Eighteen is not assumed here: a minibinder against a Toprim domain protein

The target was the Toprim domain-containing protein from Ferroacidibacillus organovorans.

Target sequence: MRAVVIVEGKKDRERILPLLREDIDVLCTFGIPTHQRVMEIHARVQNDELFVFTDSDDVGKRIRGMLAEEFPEAIHLHTKREYDGVEHTPPEFLFQLFEKHEIAKT

Starting binder: NIIEKLEKEMAFFKNEKQKAKNEQLKVKEKMYELKVKIENSDDSEEKEELTKEKDKYKPINKVLVAKIKPLVAEIRLTDGKIKKEKLIEKLNQ

Predicted structure:
């Protein structure tokens, strides 16, 4: 099943993309998303499975809250606070998380 | 066969979820348009009327969200069943 993963920024995308199945797209909010950015995400996601994977800090939680309101269909993925963001999350943690949700690279 | 039945169920759930999501998106877009009009208005009577209109969409959105979430759960469960049955079929070859 095709999926989209939403992260905050380009470095988050670069971190996770190699660990995901090749048919999975990664979209960035680029910080707190504008209305235009939210609409672009709606158009891309359509009927795909949707995951939200923002940081565990206050800004990441705010972005997650906004995305949860716009995308009630989203499945929420979390990194640990001690990893200091998606960008810095250990590859083995990421792989286990993605494997649990059947989106890991095969 | 089992896989064919499960794929038909998957198509049904995906279609129902997409219909509800399309309607929810229309509702969210209308609410956003009203939010912008309220923010740009200098007339307290106009703001009140626009707020009342926007508030009519809030319960509609809530119903659509309540439809979407169970359908997402059904899609994920059905996808898991299809993957399991395809693996069983492959191992029997």
């Amino acid at each position: 099943m095709r999926a989209v993963v939403i992260v905050e920024g380009k470095k988050d995308r670069e971190r996770i993309l190699p660990l995901l199945r090749e048919d999975i797209d990664v979209l960035c909010t680029f910080g707190i998303p504008t209305h235009q950015r939210v609409m672009e995400i709606h158009a891309r996601v359509q009927n795909d499975e949707l995951f939200v994977f923002t940081d565990s800090d206050d800004v990441g939680k705010r972005i997650r809250g906004m995305l949860a309101e716009e995308f009630p269909e989203a499945i929420h993925l979390h990194t640990k606070r001690e990893y200091d963001g998606v960008e810095h999350t250990p590859p083995e943690f990421l792989f286990q998380l993605f494997e649990k949700h059947e989106i890991a690279k095969t | 066969n089992i896989i064919e039945k499960l794929e038909k169920e998957m198509a049904f759930f995906k279609n129902e979820k997409q219909k509800a999501k399309n309607e929810q998106l229309k509702v969210k877009e209308k609410m956003y348009e009203l939010k912008v009009k309220i923010e740009n208005s200098d007339d307290s009577e106009e703001k009140e009327e626009l707020t009342k209109e926007k508030d009519k969409y809030k319960p509609i959105n809530k119903v659509l969200v309540a439809k979407i979430k169970p359908l997402v759960a059904e899609i994920r469960l059905t996808d898991g069943k299809i993957k399991k049955e395809k693996l069983i079929e492959k191992l029997n070859q």

All structures and outcomes below came from computation, and none was measured in an experiment.

1. The Lys17Leu + Gln18Phe mutant looked, in the prediction, like a far worse binder than the starting design, the first baseline. Both positions lay in the binder's first helix, facing Asn47 in a target loop. Leu17 still touched that residue but could not make lysine's hydrogen bond, while Phe18 lost the contact glutamine had made. Two hydrophobic side chains at these positions may have suited the polar loop poorly.

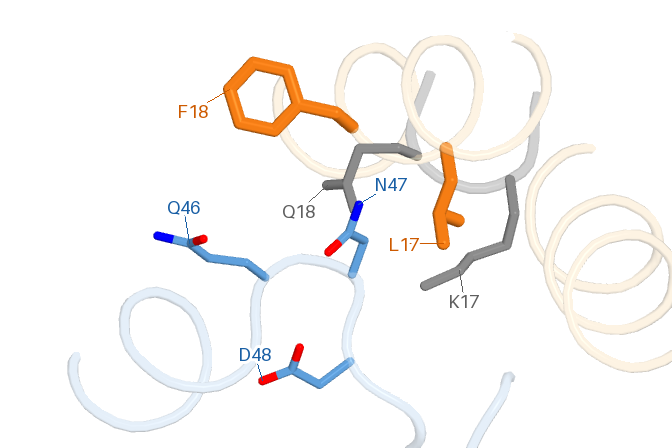
Lys17Leu + Gln18Phe near the target's Gln46, Asn47 and Asp48, with old side chains gray, new ones orange and target residues blue. In every panel, a dashed line is a polar contact in that particular model; some don't hold up in repeat predictions, and the text doesn't count them.

2. With Lys28Tyr + Ile68Val, predicted affinity fell sharply. Lys28 in the first helix had formed a salt bridge with the target's Glu70, and Ile68 in the second had rested against the target's Pro72 and Glu73. The mutant could not be placed reliably on the target, so its contacts were unknown. Removing the charge or shortening the hydrophobic side chain could each have hurt.

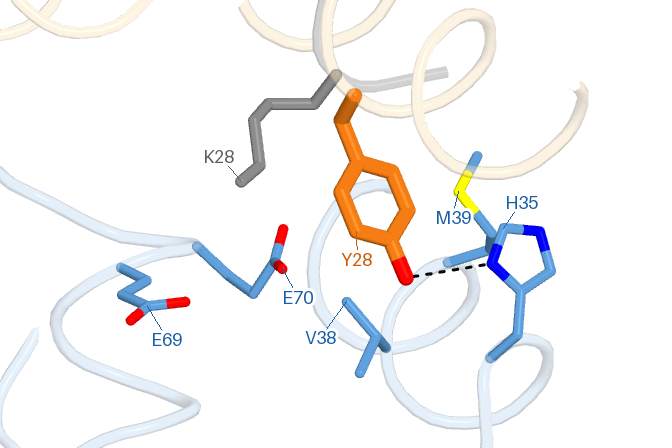
Lys28Tyr with the target's His35, Met39, Glu69 and Glu70.

3. Computed affinity after Lys14Phe + Lys21Gln + Tyr32Ser stood far below the baseline's, and no dependable complex emerged. Lys14 had only grazed the target, but Lys21 had bonded to the backbone of the target's Glu70 and formed a salt bridge with its Glu73. Tyr32 had lain against the target's His35. Glutamine lacks the charge and serine the ring, so both were plausible causes.

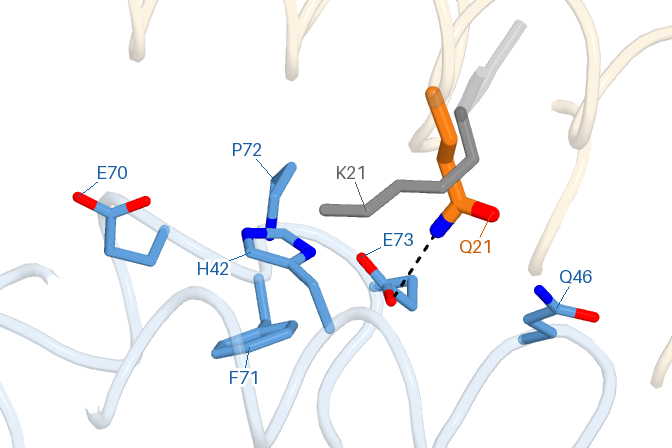
Lys21Gln with the target's Gln46, Glu70, Pro72 and Glu73.

4. Lys17Asn + Asp79Phe made the modelled binder much less sticky toward the target. Asn17 kept a hydrogen bond to the target's Asn47, and Phe79 stayed against the target's Met1 while removing a negative charge near its Glu102. Those local changes looked harmless and did not explain the drop. Elsewhere, the binder's Lys21 and Gln24 lost their packing against the target's Glu73 and Pro72, respectively.

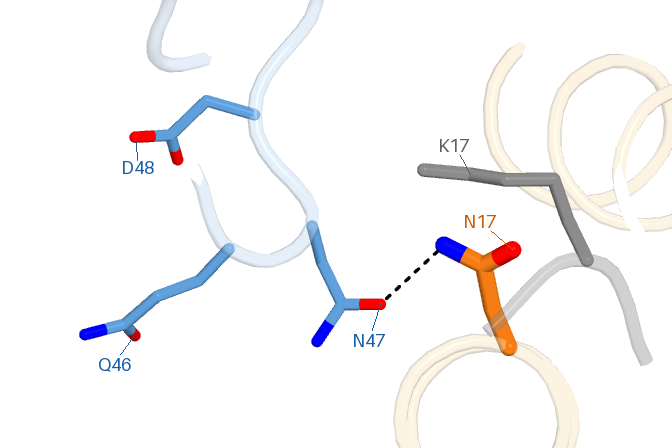
Lys17Asn beside the target's Gln46, Asn47 and Asp48.

5. Glu29Asp + Val65Glu + Arg76Val was predicted to be a much weaker binder. Arg76 in the second helix had formed a salt bridge with the target's Glu49, touched its Ile75 and hydrogen-bonded to its His101; valine did none of this. Glu65 lost valine's contact with the target's Pro72. Asp29 gained a hydrogen bond to the target's His35, but the binder shifted and its Lys21 salt bridge broke, suggesting a wider loss of fit.

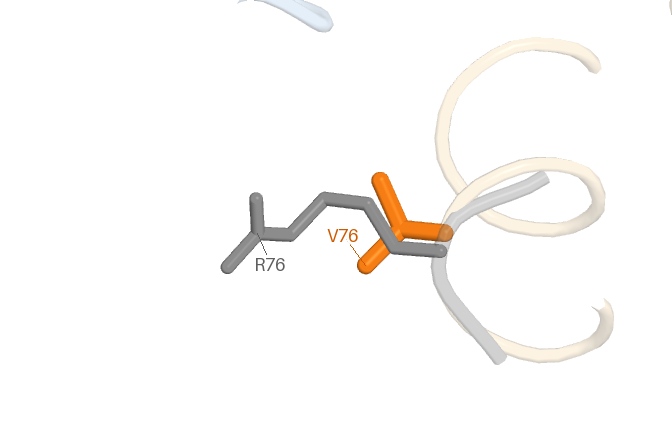
Arg76Val, with the old binder laid onto the new pose and no target residue close enough to draw.

6. The Gln24Pro + Glu29Leu + Arg76Asn mutant looked far worse than the baseline in the prediction, which gave no trustworthy arrangement of the two proteins. Gln24 had touched the target's Pro72, and Glu29 its Met39. Proline may have disrupted the first helix, while asparagine lacked the reach and charge with which Arg76 had engaged the target's Glu49.

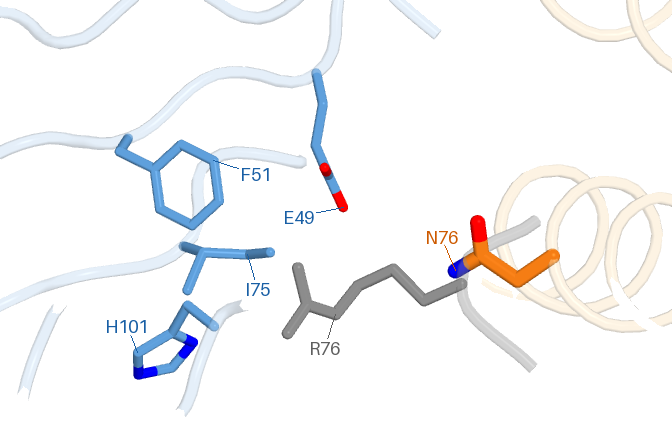
Arg76Asn with the target's Glu49, Phe51, Ile75 and His101.

7. As a result of Lys14Met + Gln18Leu, predicted affinity increased, and this mutant became the baseline. Where Lys14 had hardly reached the target, the backbone of Met14 hydrogen-bonded to the target's Asn47. Leu18 kept glutamine's contact with that residue, and the binder's Lys17 added a hydrogen bond to its backbone. Together, the flexible nonpolar side chains may have seated the helix better against the loop while leaving Lys17 to do the polar work.

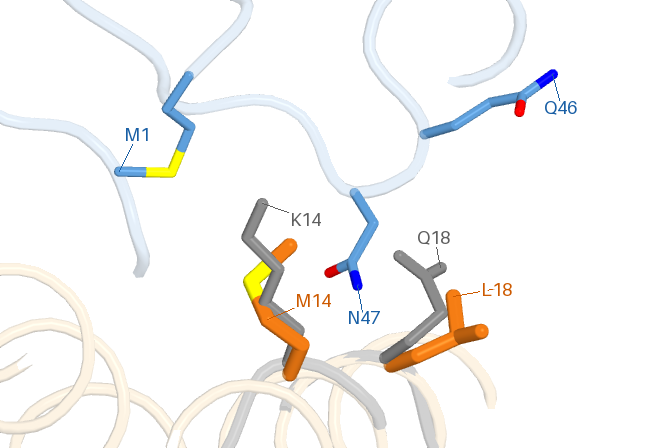
Lys14Met + Gln18Leu with the target's Met1, Gln46 and Asn47.

8. Modelled affinity after Leu18Thr + Gln24Glu + Val65Leu stood far below the new baseline's. Thr18 hydrogen-bonded to the target's Asn47, but the binder's Lys17 lost its bonds there. Leu65 retained contact with the target's Pro72, whereas Glu24 left it and only brushed the target's His42 and Glu70. A negative charge was probably unwelcome near that acidic stretch.

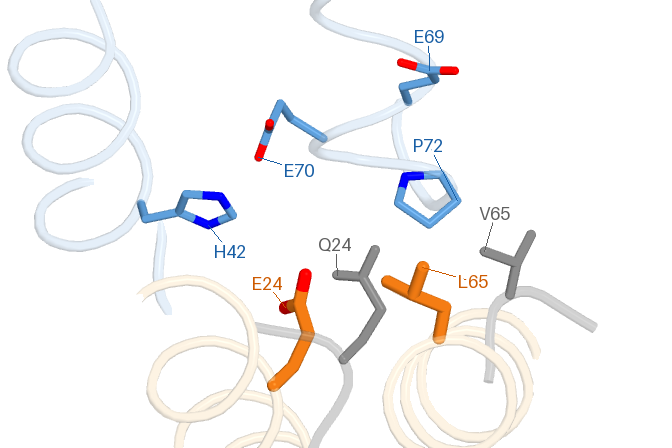
Gln24Glu + Val65Leu with the target's His42, Glu69, Glu70 and Pro72.

9. Leu18Ile + Tyr32His left the binder much less sticky in the prediction. Ile18 still touched the target's Asn47 and His32 its His35, yet the hydrogen bonds from the binder's Met14 and Lys17 to Asn47 disappeared. Isoleucine branches closer to the backbone than leucine and may have disturbed the seating of that loop, though the smaller ring at position 32 could also have contributed.

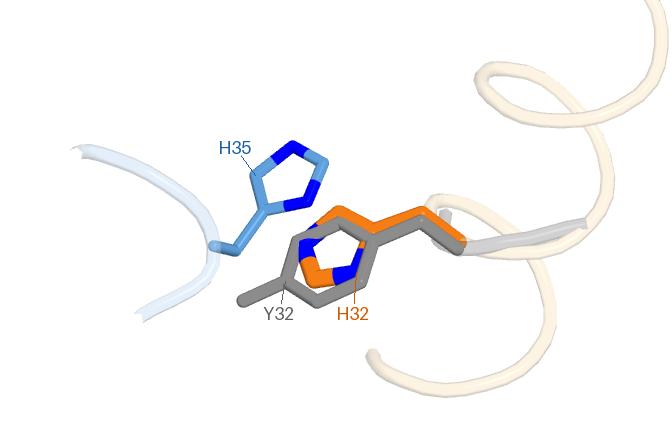
Tyr32His beside the target's His35.

10. Lys17Arg + Tyr32His was a much weaker binder by computation. Arg17 bonded to the backbone of the target's Asn47 and Asp48 and reached its Glu73 for a salt bridge. However, the binder's Leu18 lost the target's Asn47, Ile68 lost its Pro72, and Arg76 lost its His101. His32 stayed on the target's His35. The new salt bridge may have come at the expense of the surrounding fit.

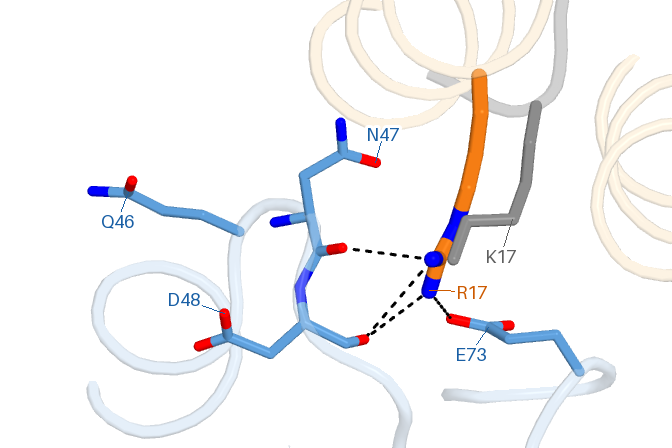
Lys17Arg with the target's Gln46, Asn47, Asp48 and Glu73.

11. The Lys28Arg + Lys62Asp mutant looked like a better binder in the prediction and was carried forward as the baseline. Lys28 had paired only with the target's Glu70, whereas Arg28 formed salt bridges with both Glu69 and Glu70 on that target helix. Arginine's broad charged head suits neighboring carboxylates, making it the likelier source of the gain. Position 62 had no lasting target contact before or after, though its effect was not tested separately.

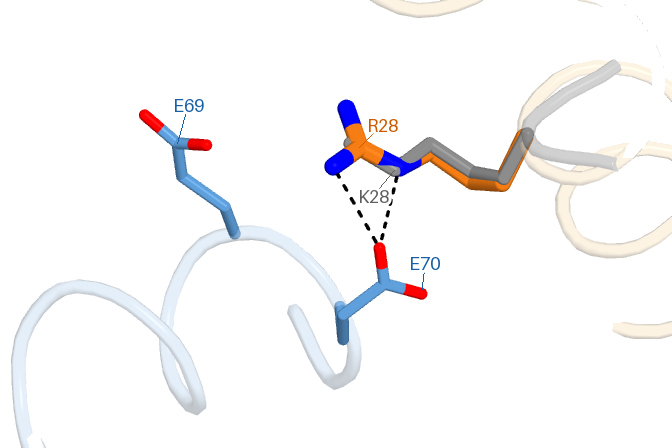
Lys28Arg with the target's Glu69 and Glu70.

12. With Gln24His + Leu25Ile + Asn92Leu, computed affinity rose, and the baseline took on all three replacements. His24 kept the contact with the target's Pro72, perhaps offering a flatter surface to the proline ring. Ile25 touched the target's His42, where leucine had also reached its Met39, and position 92 stayed off the interface. The binder's Lys21 switched its backbone partner from the target's Glu70 to Gln46. These contacts did not clearly account for the gain.

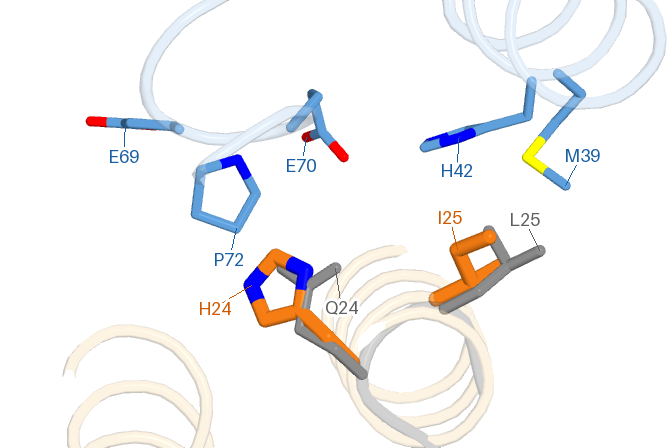
Gln24His + Leu25Ile with the target's Met39, His42, Glu70 and Pro72.

13. Predicted affinity after Leu18Thr + His24Asn stood below the baseline's. Asn24 scarcely reached the target's Pro72, against which histidine had rested. Thr18 again hydrogen-bonded to the target's Asn47, while the binder's Met14 and Lys17 each lost a bond to it. As in mutant 8, threonine seemed to displace existing interactions instead of adding to them.

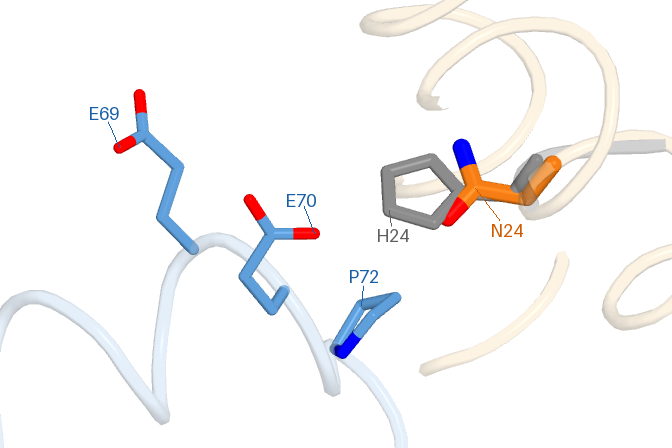
His24Asn with the target's Glu69, Glu70 and Pro72.

14. Met14Tyr + Arg28Leu + Lys69His made the modelled binder far less sticky. Tyr14 kept the backbone bond to the target's Asn47 and added contact with its Met1, and His69 bonded to the backbone of the target's Pro72, which lysine had only skimmed. Leu28 still touched the target's Glu70 but could form no salt bridge with it or Glu69. That loss probably outweighed the added contacts.

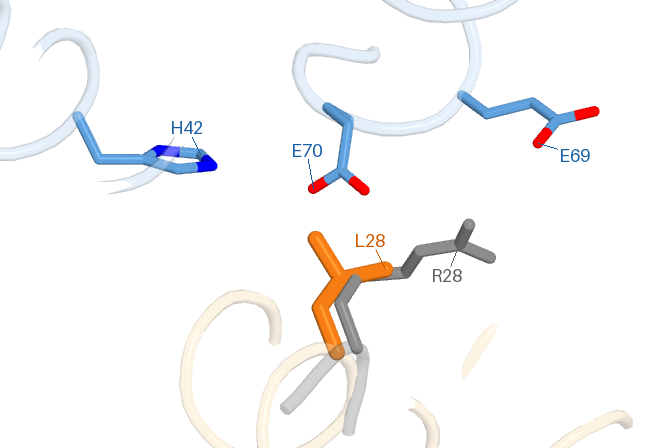
Arg28Leu with the target's His42, Glu69 and Glu70.

15. His24Tyr + Ile25Ala + Arg76Met was predicted to bind much more weakly. Tyr24 stayed on the target's Pro72 and gained a hydrogen bond to the backbone of its Glu69, but Ala25 no longer reached its His42. Met76 preserved contact with the target's Ile75 while giving up arginine's polar links to Glu49 and His101 on the target. A long side chain alone seemed insufficient there, although the truncation at position 25 may have shared the blame.

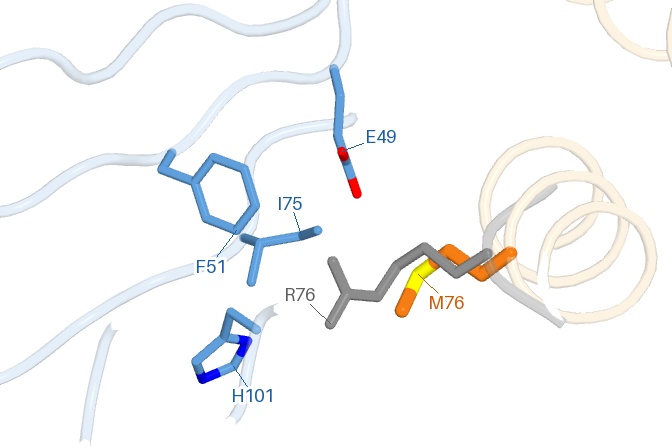
Arg76Met with the target's Glu49, Phe51, Ile75 and His101.

16. The Ile25Trp + Ile68Asn + Val72Ser mutant looked far worse than the baseline in the prediction. Trp25 spread across the target's Val38, Met39 and His42. In the second helix, however, Asn68 lost the target's Pro72 and Glu73, and Ser72 kept only a slight contact with Glu73. The binder's Lys21 also lost its salt bridge. The polar replacements probably removed useful packing, and the bulky tryptophan may have altered the fit as well.

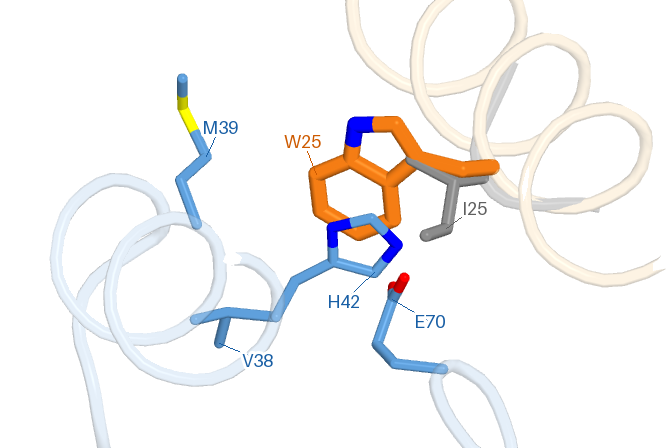
Ile25Trp with the target's Val38, Met39, His42 and Glu70.

17. As a result of Tyr32Leu + Val72Arg, modelled affinity decreased. Leu32 still touched the target's His35, though without an aromatic ring. Arg72 kept valine's contact with the target's Glu73 and bonded to its backbone, but formed no salt bridge, and the binder's Arg76 lost its hydrogen bond to the target's His101. Arginines one helical turn apart may have interfered with each other.

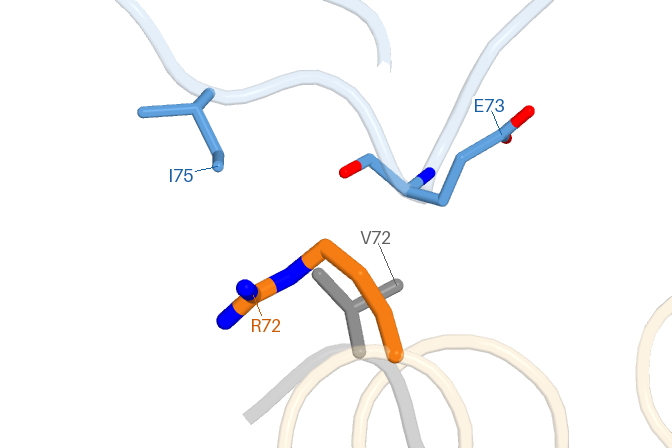
Val72Arg with the target's Glu73 and Ile75.

18. Computed affinity after Arg28Leu + Tyr32Phe stood below the baseline's. Phe32 kept tyrosine's contact with the target's His35, while Leu28 again touched the target's Glu70 without the salt bridges to it and Glu69. The missing charge was the most likely cause, consistent with mutant 14, although removing the tyrosine hydroxyl may also have mattered.

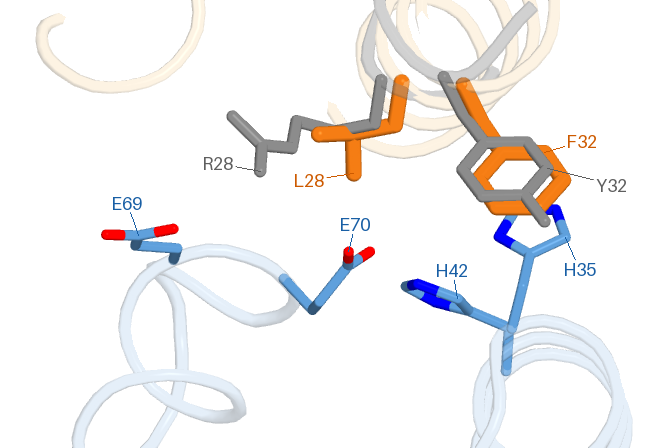
Arg28Leu + Tyr32Phe with the target's His35, His42, Glu69 and Glu70.

The best design overall was mutant 12, which carried Lys14Met + Gln18Leu + Gln24His + Leu25Ile + Lys28Arg + Lys62Asp + Asn92Leu. It had a confidently modelled interface and was predicted to bind far better than the starting design.

Final binder: NIIEKLEKEMAFFMNEKLKAKNEHIKVREKMYELKVKIENSDDSEEKEELTKEKDKYKPINDVLVAKIKPLVAEIRLTDGKIKKEKLIEKLLQ

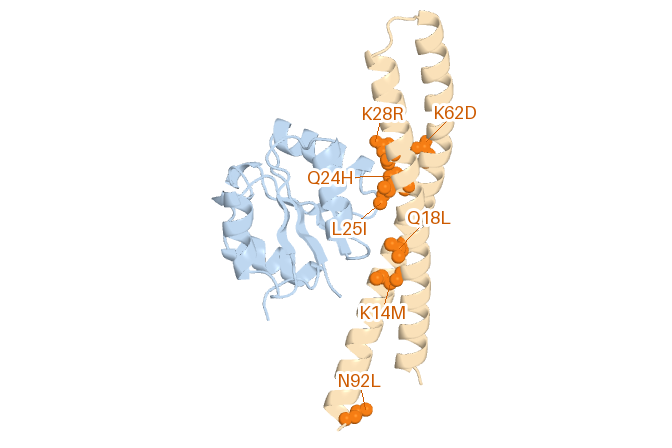
The whole final complex, with the target pale blue, the binder pale orange and side chains that differ from the start shown as orange spheres.

Since replacements always came in groups, the preferences at individual positions remained inferences. Above all, the predictions favored positive side chains facing the target's acidic residues: the binder's Arg28 for Glu69 and Glu70, Lys21 for Glu73, and Arg76 for Glu49, with a further bond to His101. The binder's Lys83 also paired with the target's Glu102, but was never varied. At the target's Asn47 loop, they favored Lys17 as a hydrogen-bond donor, flanked by Met14 and Leu18.

For packing, the predictions favored His24 and the aliphatic Val65, Ile68 and Val72 around the target's Pro72 and Glu73, medium-sized Ile25 against its His42, and Tyr32 against its His35. They argued against removing the positive charges, putting proline or an acid at position 24, replacing Leu18 with threonine or isoleucine, and making the second helix's hydrophobic patch polar. A new hydrogen bond or salt bridge was generally not favored when established contacts were lost along with it.